Target, a polymerase nucleotidyl transferase domain-containing protein from Geobacteraceae: MVNNRDDIITFLQSHKDEMSQRFGVVSVGLFGSYARGEAREDSDIDIAIELRPEKKSLSNFIGIRRYLEQQFGPEFREFRGQFT
Starting binder, an antibody Fv with a heavy and a light variable domain: VH: QVQLVESGPGRVKPSQTLSLTCTVSGDSMTNGTYMWNWIRQPAGKELEWIGRIYVSGFRNYNPSLKSRVTISVDRSKNEFSLTLNSVTAADTAVYFCGRHNPDFALAYWGQGTLVTVSS VL: AIQMTQSPSTLSASVGDRVTITCRASQDIDDDLAWYQQKPGKAPKLLIYDADTLQSGVPTRFSGSGSGTEFTLTISSLQPDDFASYYCQQYYSYYTFGRGTKVEIK

Here is the predicted structure of the unmutated complex.
Amino acid sequence: MVNNRDDIITFLQSHKDEMSQRFGVVSVGLFGSYARGEAREDSDIDIAIELRPEKKSLSNFIGIRRYLEQQFGPEFREFRGQFT
Amino acid sequence: QVQLVESGPGRVKPSQTLSLTCTVSGDSMTNGTYMWNWIRQPAGKELEWIGRIYVSGFRNYNPSLKSRVTISVDRSKNEFSLTLNSVTAADTAVYFCGRHNPDFALAYWGQGTLVTVSS
Amino acid sequence: AIQMTQSPSTLSASVGDRVTITCRASQDIDDDLAWYQQKPGKAPKLLIYDADTLQSGVPTRFSGSGSGTEFTLTISSLQPDDFASYYCQQYYSYYTFGRGTKVEIK
Repeated sequence: MVNNRDDIITFLQSHKDEMSQRFGVVSVGLFGSYARGEAREDSDIDIAIELRPEKKSLSNFIGIRRYLEQQFGPEFREFRGQFT
Repeated sequence: QVQLVESGPGRVKPSQTLSLTCTVSGDSMTNGTYMWNWIRQPAGKELEWIGRIYVSGFRNYNPSLKSRVTISVDRSKNEFSLTLNSVTAADTAVYFCGRHNPDFALAYWGQGTLVTVSS
Repeated sequence: AIQMTQSPSTLSASVGDRVTITCRASQDIDDDLAWYQQKPGKAPKLLIYDADTLQSGVPTRFSGSGSGTEFTLTISSLQPDDFASYYCQQYYSYYTFGRGTKVEIK
């Protein structure tokens, strides 16, 4: 596998401040096969994102999705909604 | 001033491994959003992206080369590297390293190093 | 993968000419497109990013336009230093370069 769970978590931490500033991200979570340590070469990277209530807009949602797709590549998959 | 310099052997035998290092000066390689890239160009041919790495270790590779490529970063040496396995004459090219900042394209390039694959 | 179709492949021009080079993307790439100049034996030099933003230190005779799938690089008045090859590059999803346009002296 090219990228492991720890690389992805560190990557998300490195981008959290920019995502908060640009799009209003308050939390980012890694889920799915990468979070479980079961990822394969063709596995999607499953990311859950929560925005501040005043930043929940279609344009911010599209913006953060494009930002992450550009960084992660086609393996990226976003799950919208809240996670506790 | 940010400067990138490629280094490594200029000739590699077929079926062996090509290894290159990009030495970075003027940047401490601490920004986790910067993308450190390898690109190549065969003589008189188009530019081909090989792959990139973030200082976190997160990597993306060109799908057409992915099975043979490894890119690594060593922040203590201010370097990142390319390994390309099982080379053939088709891998003969000038190899460039480059940095892509967020919200920009590849603004910083090394001067390039020619790697020839021959017996 | 996103394909970039660049035209023309070769262009003959004289000093003072207005030069136009085009790139077409195989899908919508917003404005995630850059233009580079490359001279023989040298690395590419970034001219334009985000389709229309001039890189620092690049002469104002260079300009870019377009969004979505169609993009244009324009040199308003060609200078001797501008005889080179030019490449577009998308960075919407990974990177894809156009095949290049060689601008030659007429």

Where does this antibody sit on its target? The heavy chain, mostly through CDR-H2, covers a greasy patch built from target Val2, Ile8, Phe11 and Phe72, with His15 at its edge. The light chain lies over target Gln70, the positively charged Arg66 and the loop at Gly73 and Pro74. Acidic Glu18, Glu41 and Glu69 lie around the site. Antibody residues are numbered sequentially along each chain.

How far can the outcomes be trusted? Structures and binding effects alike are model predictions, not measurements, and experiments could disagree.

What happens with heavy Phe58→His/Asp103→Pro, one swap in CDR-H2 and one in CDR-H3? The pair is computed to be strongly unfavorable, and the starting antibody remains the current lead. Phe58 packs on target Asn3, Ile8, Phe11, Ile45 and Phe72, while Asp103 sits near Glu18, a like charge. The model gives no reliable placement for the variant, so its contacts are unknown. Histidine is more polar than phenylalanine, which probably suits a greasy pocket less, but the two swaps can't be separated.

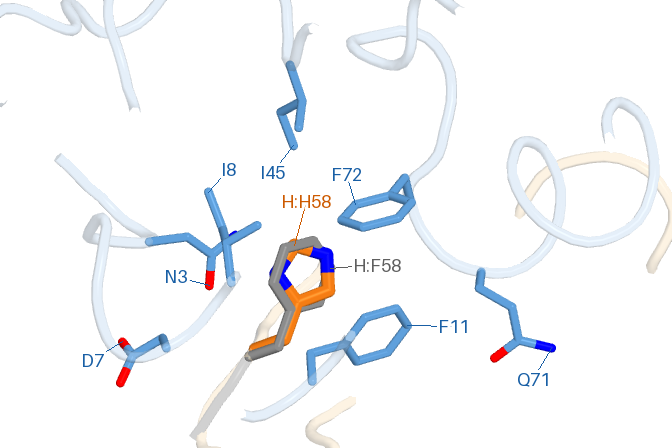
Heavy Phe58→His, laid onto the earlier design's pose, near target Ile8, Phe11 and Phe72, with the old side chain gray, the new one orange and the target blue. Throughout, dashed lines are the polar contacts of just the one model drawn; the text follows the consensus of the predictions, so the two can differ.

And heavy Phe58→Val/light Tyr94→Phe, which trims the same CDR-H2 residue and removes a hydroxyl in CDR-L3? This design is also computed to be strongly unfavorable, and the current lead stands. Light Tyr94 packs on target Gly73 and Pro74 and hydrogen-bonds to Glu75. Valine is greasy but much smaller than phenylalanine, so it likely fills less of the pocket. The variant's pose is too uncertain to show which swap matters more.

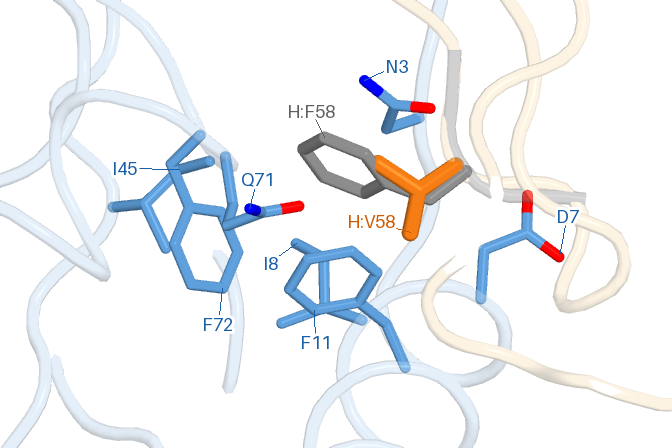
Heavy Phe58→Val, laid onto the earlier design's pose, near target Ile8, Phe11, Ile45 and Phe72.

Does heavy Phe58→Tyr/light Tyr94→Phe, which keeps a ring at position 58, fare differently? It is computed to be unfavorable, again by a large margin, so nothing is carried forward. Tyrosine keeps the aromatic ring but adds a polar hydroxyl, which may be unwelcome among Ile8, Phe11 and Phe72. With light Tyr94 changed too and no dependable pose, that remains a guess.

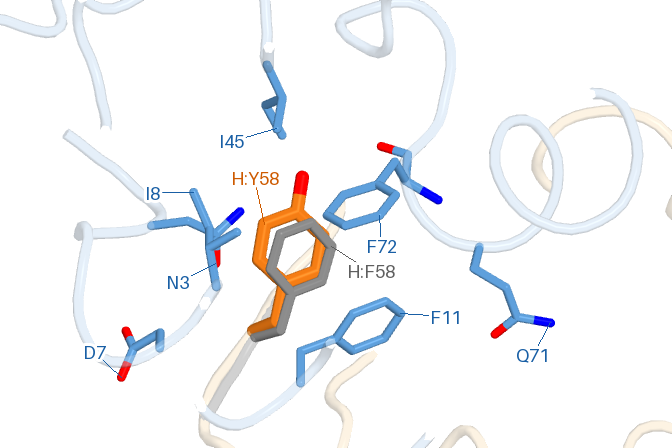
Heavy Phe58→Tyr, laid onto the earlier design's pose, near target Asn3, Phe11 and Phe72.

What if two neighbors in CDR-H2 become greasier, with heavy Tyr54→Met/Ser56→Ile? The design is computed to be strongly unfavorable, and the current lead is unchanged. Tyr54 packs on target Phe11 and His15 and hydrogen-bonds to Gln71; Ser56 packs on Thr10 and Phe11. Methionine has neither the ring nor the hydroxyl of tyrosine, a plausible part of the loss. The modelled pose can't be relied on, and Ser56→Ile may contribute as well.

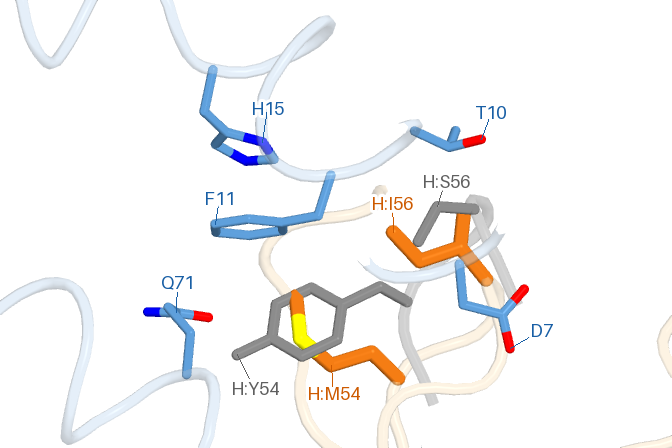
Heavy Tyr54→Met/Ser56→Ile near target Thr10, Phe11, His15 and Gln71.

How does light Tyr92→Arg, a single swap in CDR-L3, turn out? It is computed to be favorable, and it becomes the current lead. Tyr92 packs on target Arg66 and hydrogen-bonds to it. Arg92 gives that up and lies near Arg66 as a like charge, but forms a salt bridge with Glu69, while light Asp32 gains one with Arg66. The new pairings of opposite charges probably outweigh the repulsion.

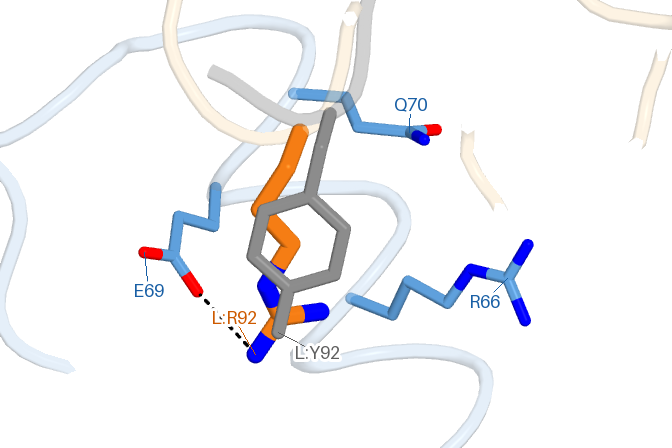
Light Tyr92→Arg near target Arg66, Glu69 and Gln70.

What does heavy Tyr54→Leu do on its own? This swap is computed to be unfavorable, plainly though not drastically, and the current lead holds. Tyr54 packs on target Phe11 and His15 and hydrogen-bonds to Gln71. Leu54 keeps only the packing on Phe11, and heavy Phe58 loses its touch on Ile8. Leucine is greasy but has no ring or hydroxyl, which fits the lost contacts.

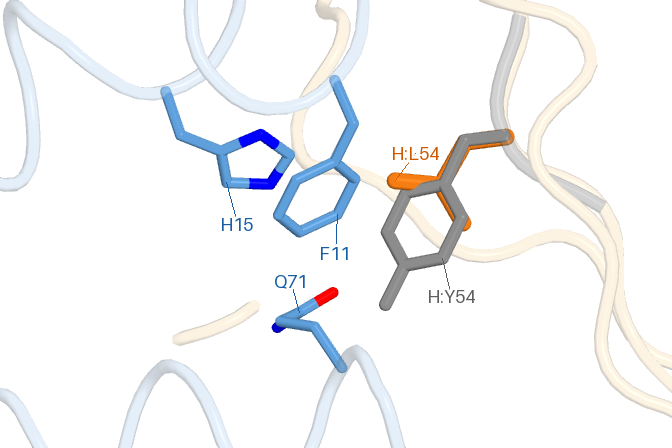
Heavy Tyr54→Leu near target Phe11, His15 and Gln71.

Can an aromatic residue replace an acid in CDR-L1, as in light Asp31→Phe? The swap is computed to be neither favorable nor unfavorable to any real degree, so the current lead stays as it is. Asp31 makes only slight contact with target Arg66, whereas Phe31 packs against it. Heavy Phe58 also gains packing on Asp7, but the backbone of light Tyr91 loses its hydrogen bond to Gln70. These gains and losses may roughly cancel.

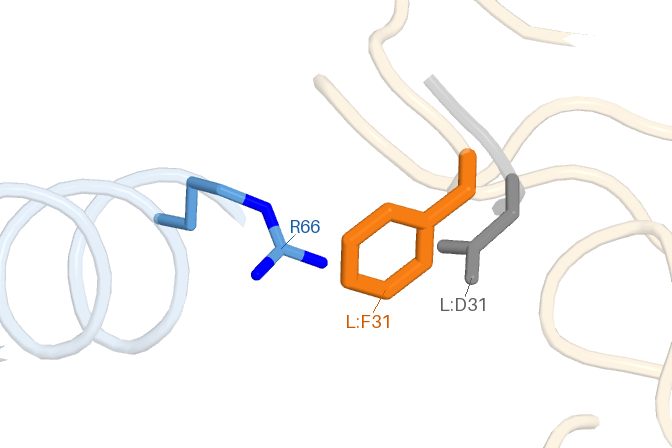
Light Asp31→Phe near target Arg66.

With light Tyr94 left alone, what does heavy Phe58→Tyr do? By itself the swap is computed to be strongly unfavorable, and the current lead keeps Phe58. This isolates the position: the added hydroxyl is the only chemical change. The likely reading is that the pocket around Ile8, Phe11 and Phe72 has little tolerance for a polar group there, though the variant's own pose is not trustworthy.

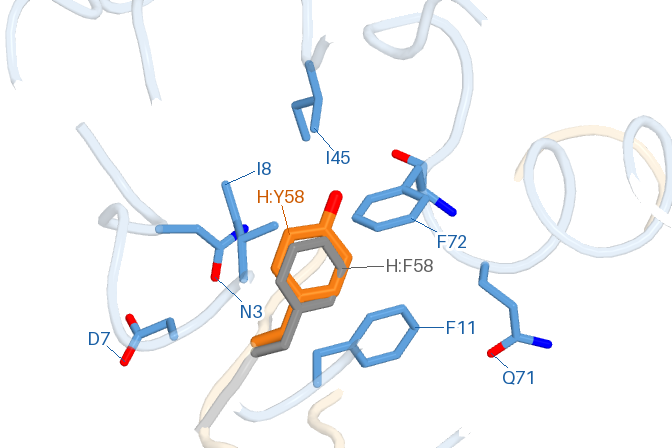
Heavy Phe58→Tyr, laid onto the earlier design's pose, near target Ile8, Phe11, Ile45 and Phe72.

What about heavy Gly32→Pro/Pro102→Tyr, which puts a proline into CDR-H1 and takes one out of CDR-H3? The pair is computed to be favorable and becomes the current lead. Gly32 only grazes target Ser14 and His15, while Pro32 packs on Ser14. Pro102 is marginal near Glu18, and Tyr102 has no lasting target contact. Elsewhere, heavy Phe104 now packs on Gln70 and Gln71, and Asp103 no longer crowds Glu18, though light Tyr94 loses its bond to Glu75. Which swap deserves the credit is unresolved.

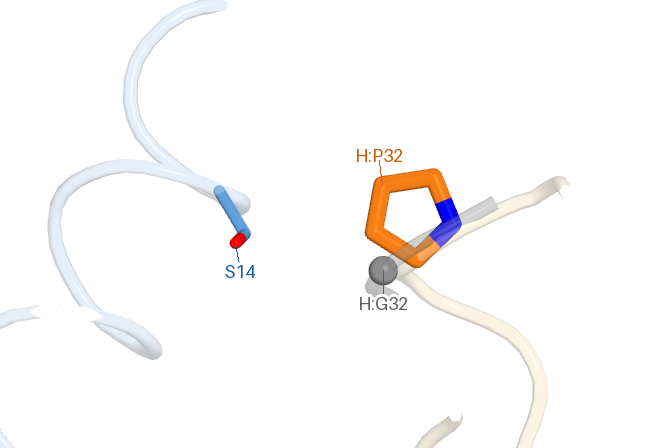
Heavy Gly32→Pro near target Ser14.

Does heavy Met35→Leu/Asn60→Gly, in CDR-H1 and CDR-H2, help? It is computed to be strongly unfavorable, and the current lead survives. Met35 has only a faint contact with target Gln71, but the side chain of Asn60 hydrogen-bonds to Gln71's backbone. Glycine has no side chain to do this. Heavy Arg59 and Tyr61 also lose their packing on Val2. Losing Asn60 is the likelier cause, but the pair doesn't prove it.

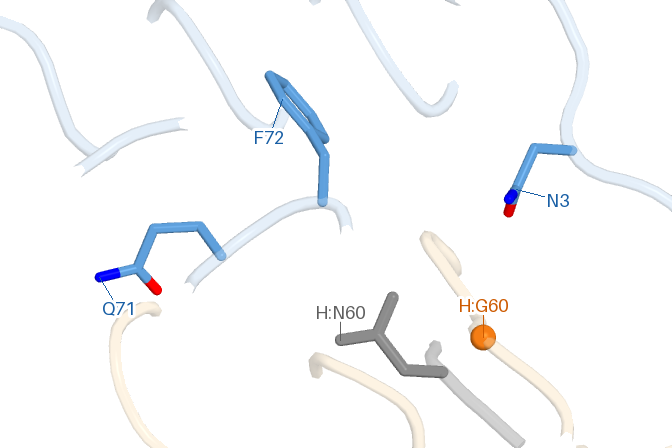
Heavy Asn60→Gly near target Asn3, Gln71 and Phe72.

How do two conservative changes in CDR-H2 behave, heavy Tyr54→His/Arg59→Lys? Together they are computed to be about neutral, and the current lead is kept. His54 still packs on target Phe11 and His15 but drops the hydrogen bond to Gln71. Lys59 keeps its contacts with Val2 and Asn3 and adds a salt bridge with Asp7. That new charge pairing may offset the lost hydrogen bonds, which include the one from heavy Asn60 to Gln71's backbone.

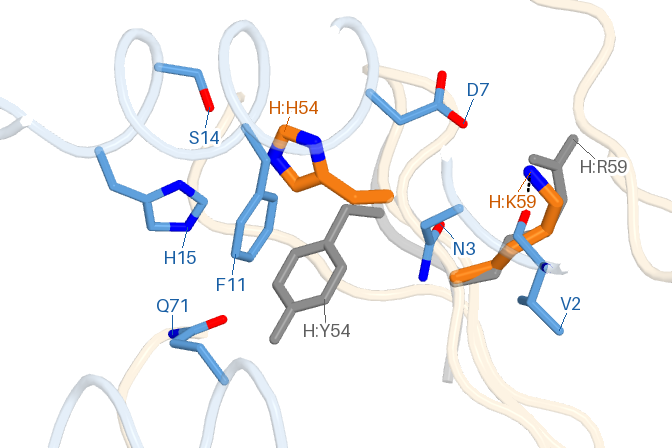
Heavy Tyr54→His/Arg59→Lys near target Val2, Asp7, Phe11, His15 and Gln71.

What comes of heavy Thr33→Tyr/Phe58→Glu, a bulkier side chain in CDR-H1 and an acid in CDR-H2? The design is computed to be strongly unfavorable, leaving the current lead in place. Thr33 packs on target His15, and Phe58 now touches Asp7 as well as its greasy neighbors. A negative charge is a poor match for both, a likely reason for the loss. Without a firm pose, the share due to Tyr33 is unknown.

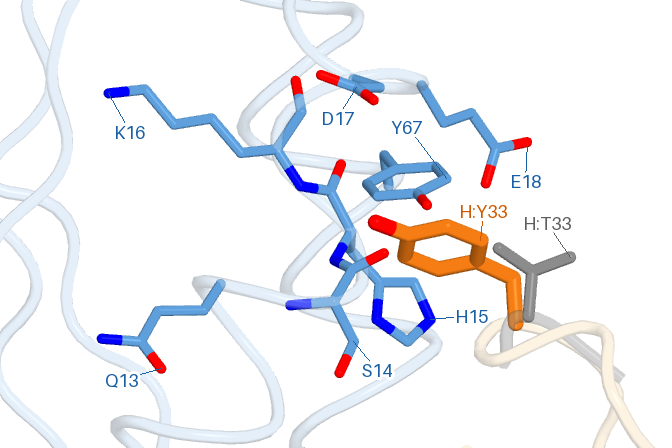
Heavy Thr33→Tyr, laid onto the earlier design's pose, near target Ser14, His15, Glu18 and Tyr67.

And light Asp30→Glu/Tyr94→Trp, in CDR-L1 and CDR-L3? This pair is computed to be favorable and becomes the current lead. Glu30 does what Asp30 did, packing on target Arg66 and forming a salt bridge with it. Tyr94 hydrogen-bonds to the backbone of Phe72 and packs on Gly73 and Pro74; Trp94 trades that bond for packing on all three. Its larger aromatic surface is a plausible source of the gain, though neither swap is tested alone.

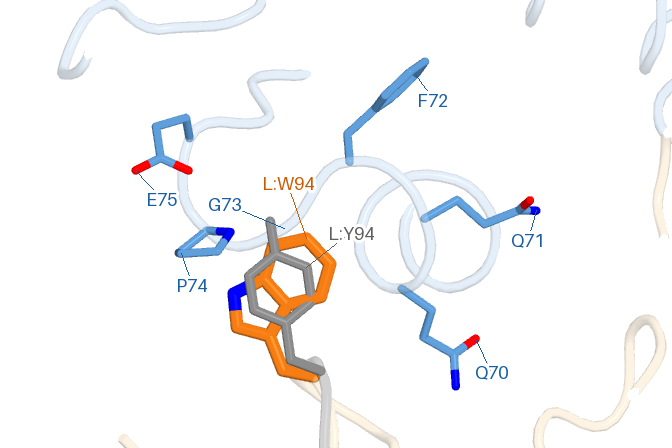
Light Tyr94→Trp near target Gln71, Phe72, Gly73 and Pro74.

What happens when one acid lengthens and another disappears, in heavy Asp103→Glu/light Asp32→Ser? The design is computed to be favorable, and both swaps carry forward into the current lead. Asp103 has no settled target contact, but the longer Glu103 forms a salt bridge with target Arg22. Ser32 gives up a salt bridge with Arg66 yet keeps hydrogen bonds to Arg66 and Gln70. The new charge pair probably helps, but the two effects aren't separated.

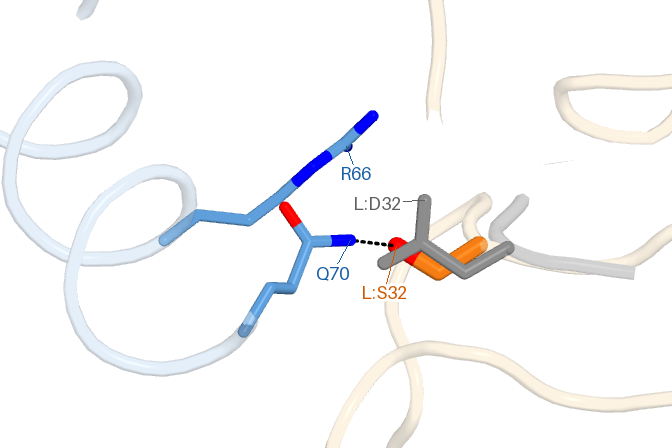
Light Asp32→Ser near target Arg66 and Gln70.

Can heavy Tyr54→Glu/light Glu30→Met improve on that? The pair is computed to be strongly unfavorable, so the current lead remains. Tyr54 still packs on target Phe11 and His15 and hydrogen-bonds to Gln71, while light Glu30 forms a salt bridge with Arg65 and packs on Arg66. Glutamate lacks the ring, and methionine lacks the charge to pair with Arg65. Either could plausibly hurt, and the uncertain pose doesn't say which dominates.

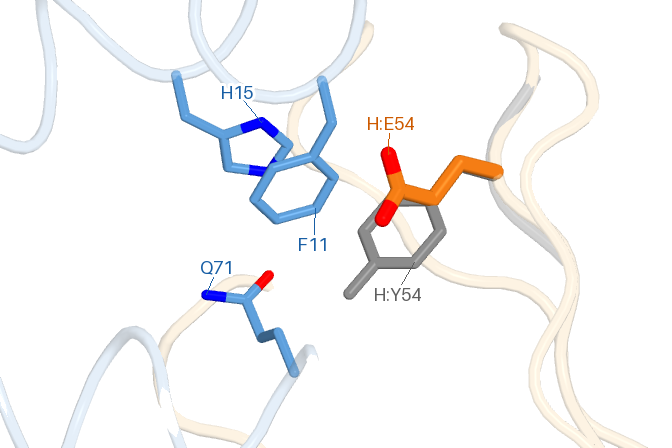
Heavy Tyr54→Glu, laid onto the earlier design's pose, near target Phe11, His15 and Gln71.

Which design comes out best? It is the one carrying heavy Pro32, Tyr102 and Glu103 with light Glu30, Ser32, Arg92 and Trp94, and it is computed to be far more favorable than the start.

Best antibody, heavy and light chains: VH: QVQLVESGPGRVKPSQTLSLTCTVSGDSMTNPTYMWNWIRQPAGKELEWIGRIYVSGFRNYNPSLKSRVTISVDRSKNEFSLTLNSVTAADTAVYFCGRHNYEFALAYWGQGTLVTVSS VL: AIQMTQSPSTLSASVGDRVTITCRASQDIEDSLAWYQQKPGKAPKLLIYDADTLQSGVPTRFSGSGSGTEFTLTISSLQPDDFASYYCQQYRSWYTFGRGTKVEIK

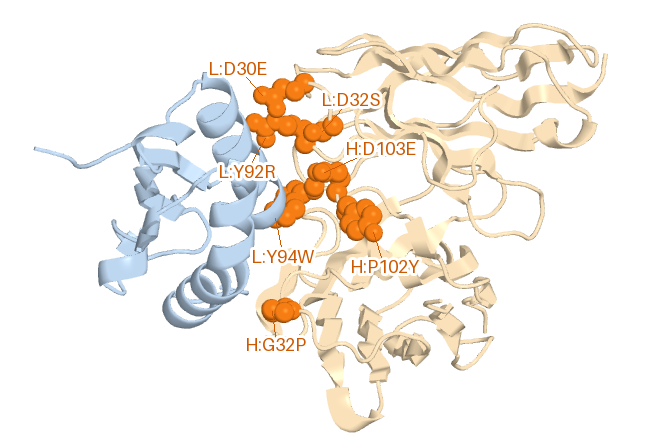
The whole final complex, with the target pale blue, the binder pale orange and the side chains that differ from the start shown as orange spheres.

What does this target want from a binder? The predictions favor phenylalanine at heavy 58, against the patch of Ile8, Phe11 and Phe72. Tyrosine fails there even alone, and histidine, valine and glutamate fail in pairs. At heavy 54 they favor an aromatic ring that reaches Phe11 and His15: leucine is worse alone, methionine and glutamate are much worse in pairs, and histidine holds level only alongside Lys59. Heavy Asn60 looks worth keeping for its side-chain bond to the backbone of Gln71, and heavy 59 appears to accept either arginine or lysine.

And around the edges? Charge matching seems to matter most. Arginine at light 92 suits Glu69, the clearest gain because it is tested alone. An acid at light 30 suits Arg65 and Arg66, and glutamate at heavy 103 suits Arg22, though both rest on paired swaps. So does the case for tryptophan at light 94, over Phe72, Gly73 and Pro74. Light 31 tolerates either aspartate or phenylalanine. What the predictions advise against is putting polar or charged groups into the greasy pocket, or shrinking the aromatic side chains that fill it.